Edits to a minibinder against a CRISPR type III-associated protein

The target was a CRISPR type III-associated protein domain-containing protein from Gammaproteobacteria.

Target sequence: MSSADKKLKLDFQGYWHVGSGRGEGYHLDAVCLKDNYGLPYVSGKQLKGLLRHAVRRAEAWGWYKDFVLPTGKRQSFEELLFGSESQDLTRFDTFSGMLFVGNATLSEPEYSFLQQADKVQYRQALYQPLYSTAINPETGTAVENSLRGIEVTLPCRLYTELTLKISALESELIAQQKAFLESNTAWQIIEKALPLIDAIGAHRTRGLGEVIVTFED

Starting binder: MEKIVEKMYTEFFKDVIKSSKTLKYILLNLINQLDDPKEKEKLLKKFKEDFKEFEEIYEEYEKRR

All structures were predicted, and every binding outcome was computed from their interfaces rather than measured.

1. The first trial changed binder Glu11 to Phe, Lys21 to Ala, Leu30 to Val and Arg64 to Leu. Glu11 had engaged target Phe113, Lys119 and Tyr122, and Lys21 lay near target Arg157. Leu30 rested on target Tyr122 and Ala125, and Arg64 met target Tyr15 and Gly207. When modeled, the edits appeared to impair binding severely, so the starting design remained the reference, the best design so far. No reliable complex emerged, and no single edit could be blamed.

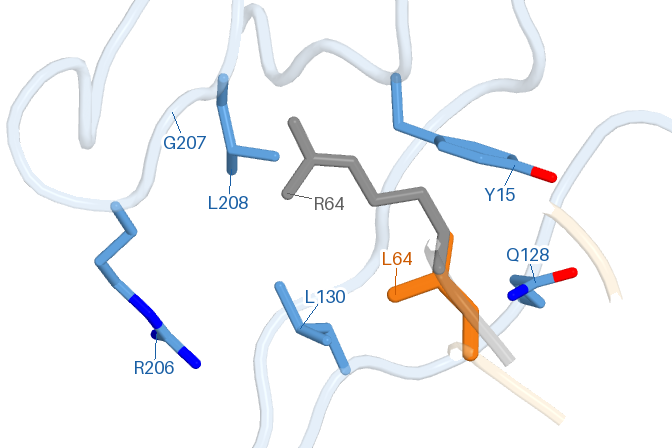
Arg64 to Leu near target Tyr15 and Gly207, with the old side chain gray, the new one orange and target residues blue. The close-ups each come from a single predicted structure, whose polar contacts are dashed; the text goes by what most predictions agree on, which may be fewer bonds.

2. This trial changed Leu23 to Phe, Ile26 to Val and Glu60 to Asp. In helix 2, Leu23 had lain against target Phe113 and Leu114, and Ile26 against target Leu114, Tyr122 and Leu126. Glu60 only grazed the target. The set was a predicted downgrade and was dropped. Phe23 added target Glu110 and Asp60 stayed peripheral, but Val26 kept only target Leu126, suggesting that the shorter side chain underfilled a hydrophobic patch.

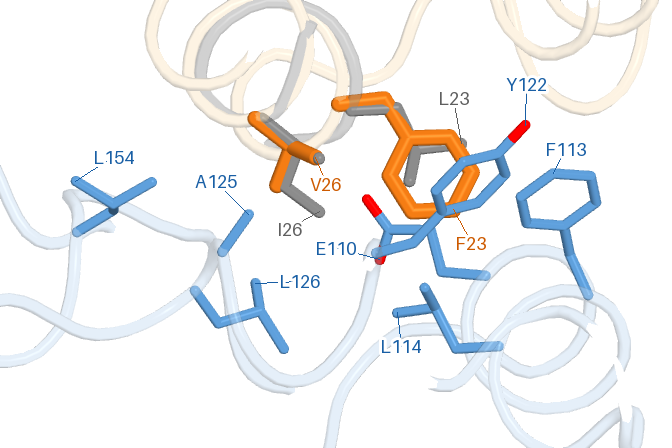
Ile26 to Val and Leu23 to Phe, with target Phe113, Leu114, Tyr122 and Leu126.

3. Leu23 was changed to Tyr, Leu30 to Glu, Tyr61 to Phe and Arg64 to Gln. The leucines had covered the target's helical patch around Phe113 and Tyr122, while Tyr61 brushed target Tyr15 and Arg64 leaned on it. Grafting these edits onto the reference greatly loosened its predicted grip, and they were discarded. The binder could not be placed with confidence. Burying the charge of Glu30 against a nonpolar surface was one plausible cause.

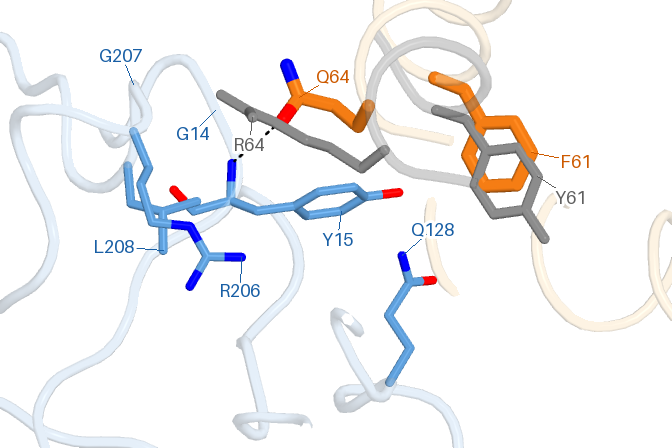
Arg64 to Gln and Tyr61 to Phe, with target Tyr15, Gln128 and Gly207.

4. The edits were Asn32 to Thr in helix 2, Phe54 to Tyr in a loop and Glu60 to Lys in helix 4. Only Glu60 had touched the target, faintly, at Gly14 and Tyr15. In the model they appeared to enhance binding, and the variant became the reference. None of the new residues held a persistent target contact, so the contacts did not explain the gain.

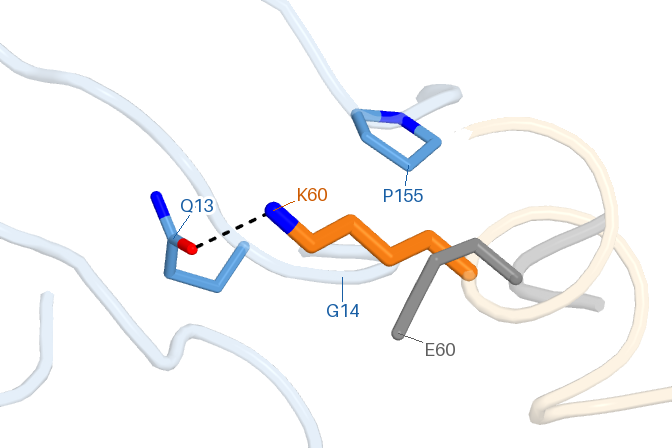
Glu60 to Lys, with target Gln13, Gly14 and Pro155.

5. Binder Tyr61, which now rested on target Tyr15, was changed to Leu. This counted as a neutral edit for predicted binding, and the reference stood. Leu61 made a backbone hydrogen bond with target Tyr15, while binder Tyr25 lost target Leu154, possibly an even trade.

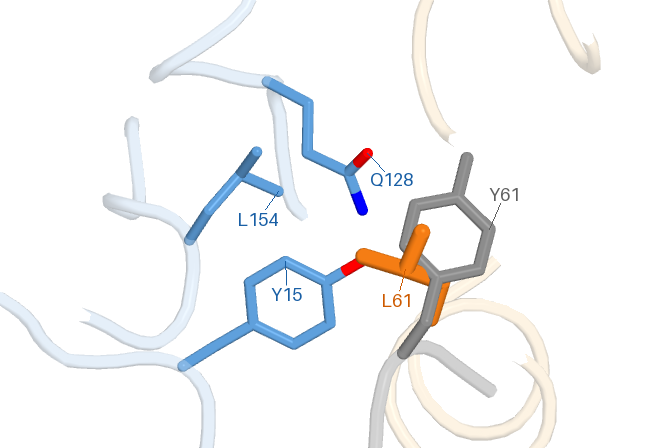
Tyr61 to Leu, with target Tyr15, Gln128 and Leu154.

6. This trial changed Ile4 to Lys, Lys60 to Arg and Arg65 to Val. Ile4, in helix 1, had sat against target Gln121 and Tyr122. Lys60 had no lasting partner, and Arg65 skimmed target Gln128. The edits weakened the reference's computed hold and were dropped. Arg60 gained hydrogen bonds to target Gln13, and Val65 stood clear. Lys4 made a backbone hydrogen bond with target Tyr122 but lost the nonpolar packing, and binder Lys7 and Arg64 lost bonds to target Asp118 and Arg206, respectively. These losses may have outweighed the gains.

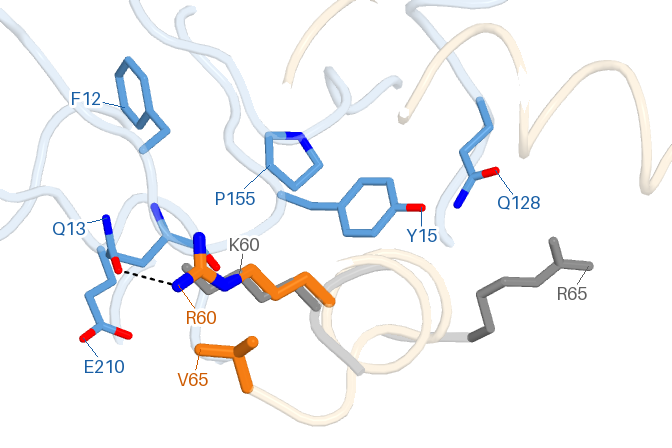
Lys60 to Arg and Arg65 to Val, with target Gln13, Gln128 and Glu210.

7. Tyr61, the helix 4 residue lying on target Tyr15, was changed to Thr. The modeled edit appeared to impair binding and was not kept. Thr61 scarcely reached target Tyr15, and binder Arg64 lost its hydrogen bond to the backbone of target Arg206. A short, polar side chain probably covered the ring less well than Tyr or Leu.

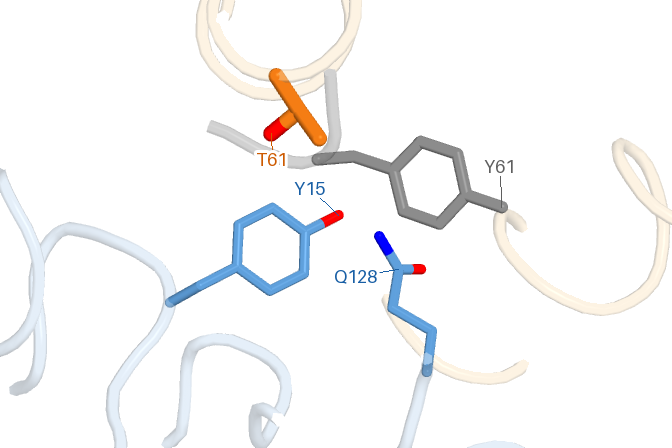
Tyr61 to Thr near target Tyr15 and Gln128, with the old binder superimposed on the new pose.

8. The edits were Ile4 to Val, Met8 to Leu, Lys14 to Glu and Arg64 to Phe. Ile4 and Met8 had both touched target Tyr122, Lys14 had no stable contact, and Arg64 lay by target Leu130 and Arg206. Together they were predicted to be neutral, and the reference was retained. Val4 preserved its contacts, Leu8 added target Phe113, Glu14 remained free, and Phe64 settled against target Tyr15 and Leu208. The new packing either mattered little or was offset within the set.

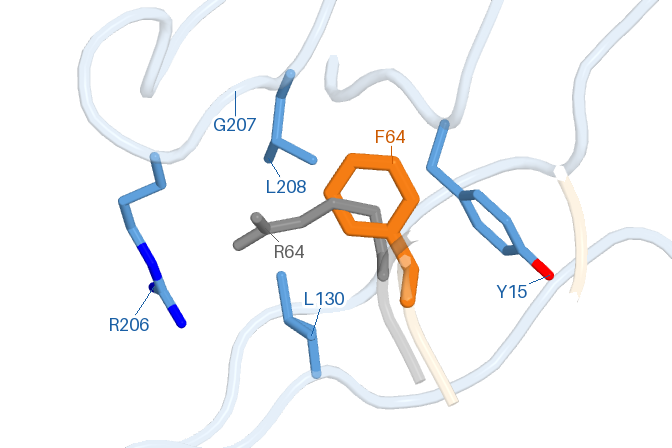
Arg64 to Phe, with target Tyr15, Leu130, Arg206 and Leu208.

9. Met8 was changed to Leu, Ile17 to Phe, Tyr25 to Met and Arg65 to Gln. Their respective target partners had been Tyr122, Phe113, the Leu154 and Pro155 pair and, marginally, Gln128. Adding these edits tightened the predicted grip, giving a new reference. Leu8 extended to target Phe113 and Phe17 to target Pro109, while Met25 kept both partners and Gln65 had none. Binder Thr22 gained a hydrogen bond to target Glu110, although binder Glu11 lost its bonds to target Lys119 and Tyr122. Fuller nonpolar coverage around target Phe113 may have helped, but no edit was isolated.

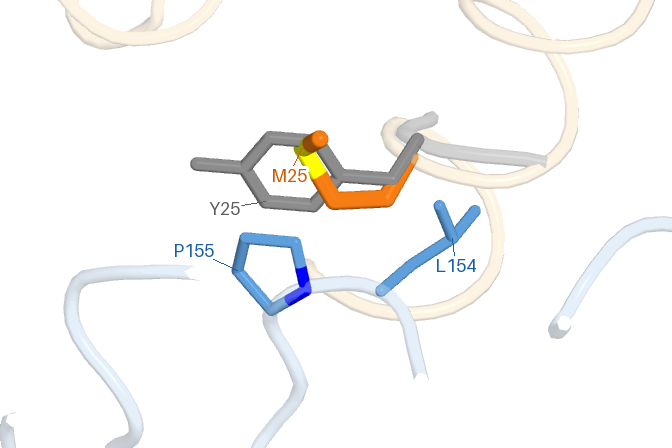
Tyr25 to Met, with target Leu154 and Pro155.

10. Binder Arg64, then resting on target Tyr15, was changed to Lys. In the model this appeared to leave binding unaffected, and Arg64 stayed. Lys64 made the same contact, suggesting that the guanidinium group was dispensable.

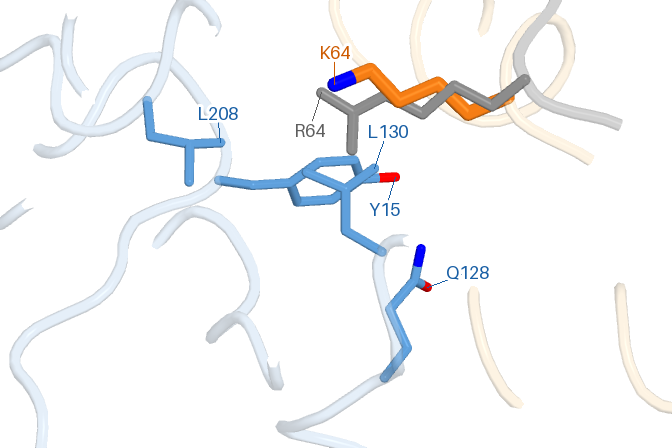
Arg64 to Lys, with target Tyr15, Gln128, Leu130 and Leu208.

11. This trial changed Phe17 to Tyr, Leu23 to Arg and Ile26 to Pro. Phe17 had covered target Pro109 and Phe113, Leu23 target Phe113 and Leu114, and Ile26 target Leu114, Tyr122 and Leu126. The combination was a large predicted downgrade and was discarded. No dependable binding arrangement was found. Arginine would bring charge into a hydrophobic patch and proline could distort helix 2, so either might have been responsible.

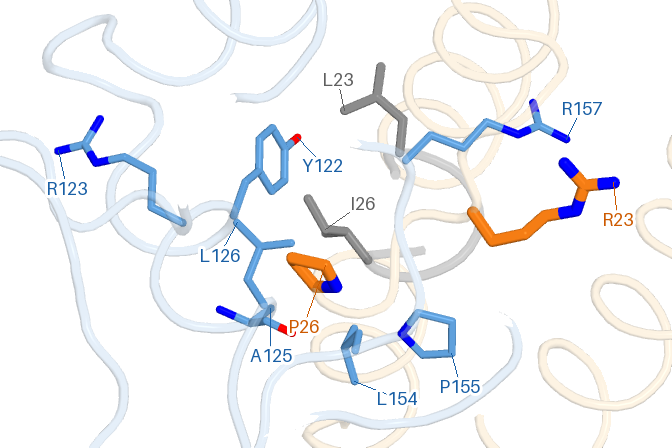
Ile26 to Pro and Leu23 to Arg near target Tyr122, Leu126 and Leu154, with the variant superimposed on the earlier design's pose.

12. Tyr61 to Leu was tried on the current reference, where Tyr61 contacted target Tyr15 and Gln128. The edit strengthened the computed grip and was carried forward. Leu61 nestled against target Gly14, Tyr15 and Pro155. Binder Ile57 also reached target Pro155, and binder Lys60 formed a salt bridge with target Glu210. Helix 4 seemed to seat more closely. Since the same edit had been neutral in trial 5, its benefit apparently depended on the edits of trial 9, perhaps on Met25, which also touched target Pro155.

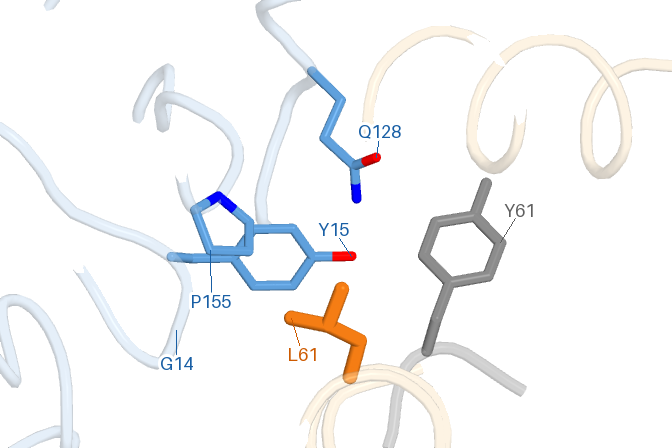
Tyr61 to Leu, with target Gly14, Tyr15, Gln128 and Pro155.

13. Binder Ile4, which lay against target Gln121 and Tyr122, was changed to Val. The modeled edit appeared to make no real difference to binding, and the reference was unchanged. Val4 retained the packing and the backbone hydrogen bond with target Tyr122, so a smaller branched side chain seemed sufficient.

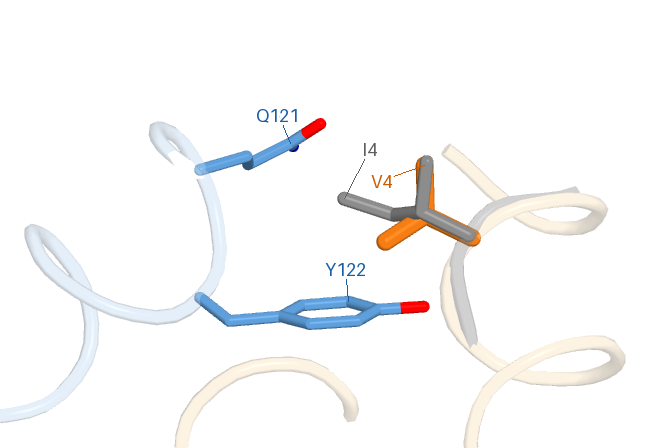
Ile4 to Val, with target Gln121 and Tyr122.

14. Met25, on the face of helix 2 that met target Leu154 and Pro155, was changed to Gln. This amounted to a large downgrade in predicted binding, and Met25 was kept. Gln25 touched the same residues, but binder Ile57, Lys60 and Leu61 lost contacts with target Pro155, Glu210 and Tyr15, respectively. Though similar in size to methionine, the polar amide probably suited this nonpolar site poorly and unsettled helix 4.

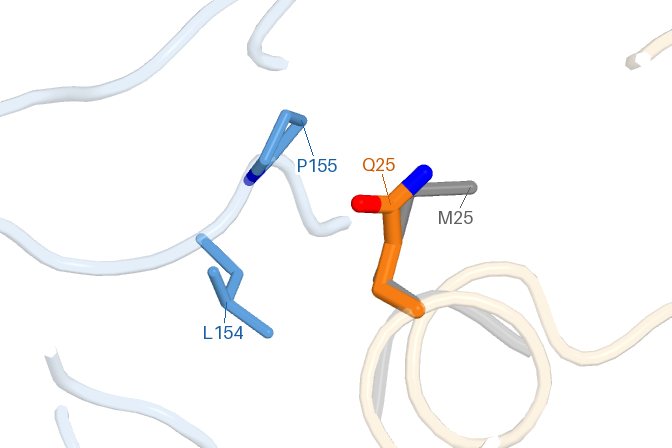
Met25 to Gln, with target Leu154 and Pro155.

15. Binder Phe12, a helix 1 residue with no consistent target contact, was changed to Ile. Grafting it onto the reference improved the predicted grip, and the variant became the new reference. Ile12 also stayed off the target, but binder Thr22 gained a backbone hydrogen bond with target Glu110, and binder Arg64 no longer crowded the like charge of target Arg206. The effect was presumably indirect, perhaps through the binder's own packing.

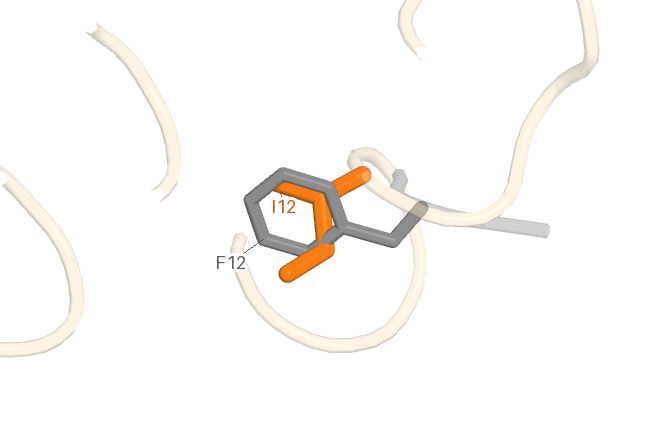
Phe12 to Ile, with no target residue near enough to be drawn.

16. Binder Arg64, which touched target Tyr15 and hydrogen-bonded to the backbone of target Arg206, was changed to Met. The edit was modeled as neutral for binding and was not adopted. Met64 kept the ring contact without the hydrogen bond, implying that neither that bond nor the charge contributed much.

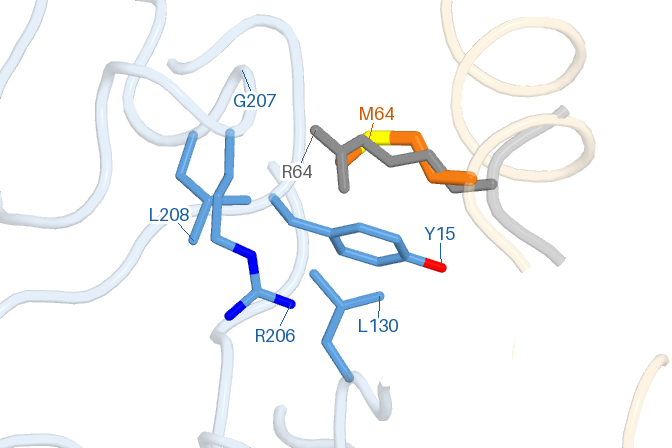
Arg64 to Met, with target Tyr15, Arg206 and Leu208.

17. The edits were Glu11 to Arg, Leu23 to Trp and Leu30 to Ala. Glu11 had touched target Phe113, Leu23 target Phe113 and Leu114, and Leu30 target Tyr122 and Ala125. Together they sharply loosened the predicted grip, and the reference stood. Arg11 still met target Phe113, Trp23 exchanged target Leu114 for Tyr122, and Ala30 lost contact. Binder Ile4 came away from target Tyr122, and Leu8 from target Phe113. The bulky tryptophan may have displaced helix 1 while alanine left a gap.

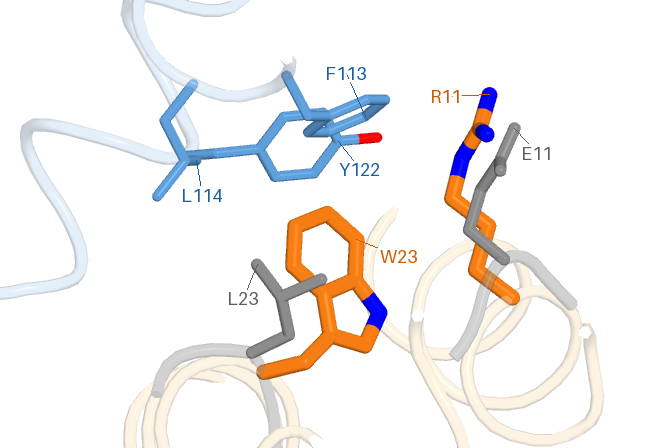
Leu23 to Trp and Glu11 to Arg, with target Phe113, Leu114 and Tyr122.

The best design came from trial 15. It had a confidently modeled interface and was predicted to bind far better than the starting design. It carried Met8 to Leu, Phe12 to Ile, Ile17 to Phe, Tyr25 to Met, Asn32 to Thr, Phe54 to Tyr, Glu60 to Lys, Tyr61 to Leu and Arg65 to Gln.

Final binder: MEKIVEKLYTEIFKDVFKSSKTLKMILLNLITQLDDPKEKEKLLKKFKEDFKEYEEIYEKLEKRQ

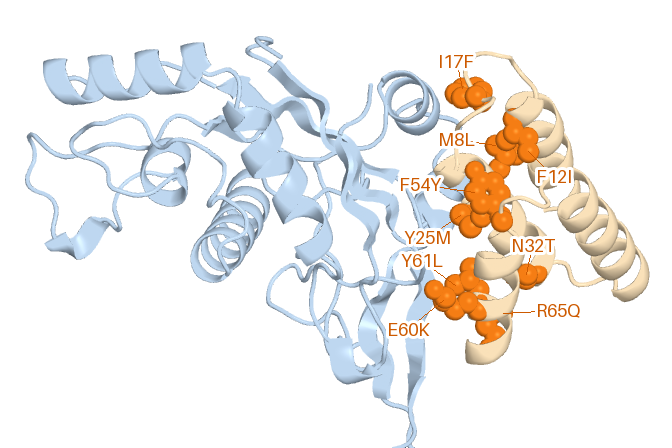
The final complex, with the target pale blue, the binder pale orange and side chains that differ from the start as orange spheres.

The predictions favored nonpolar coverage of two target surfaces. The helical patch of Pro109, Phe113, Leu114, Tyr122, Ala125 and Leu126 was served by binder Ile or Val at position 4, Leu8, Phe17, Leu23, Ile26 and Leu30. Every variant that altered position 23, 26 or 30 fared worse, although always with several edits at once. This argued for keeping medium-sized aliphatic residues there and avoiding charge, proline, large rings or shortening.

On the second surface, the target loops bearing Tyr15, Leu154 and Pro155, the predictions favored binder Met25 together with Leu61, and disfavored the polar Gln25 and Thr61. Around both surfaces, binder Ser20 and Thr22 hydrogen-bonded to target Glu110, and binder Lys21 and Lys60 paired with target Asp11 and Glu210, respectively, though none of these bonds was tested alone. Binder position 64 accepted Arg, Lys or Met, suggesting that a long side chain able to lie on target Tyr15 was enough. Away from the interface, the predictions preferred Ile to Phe at binder position 12.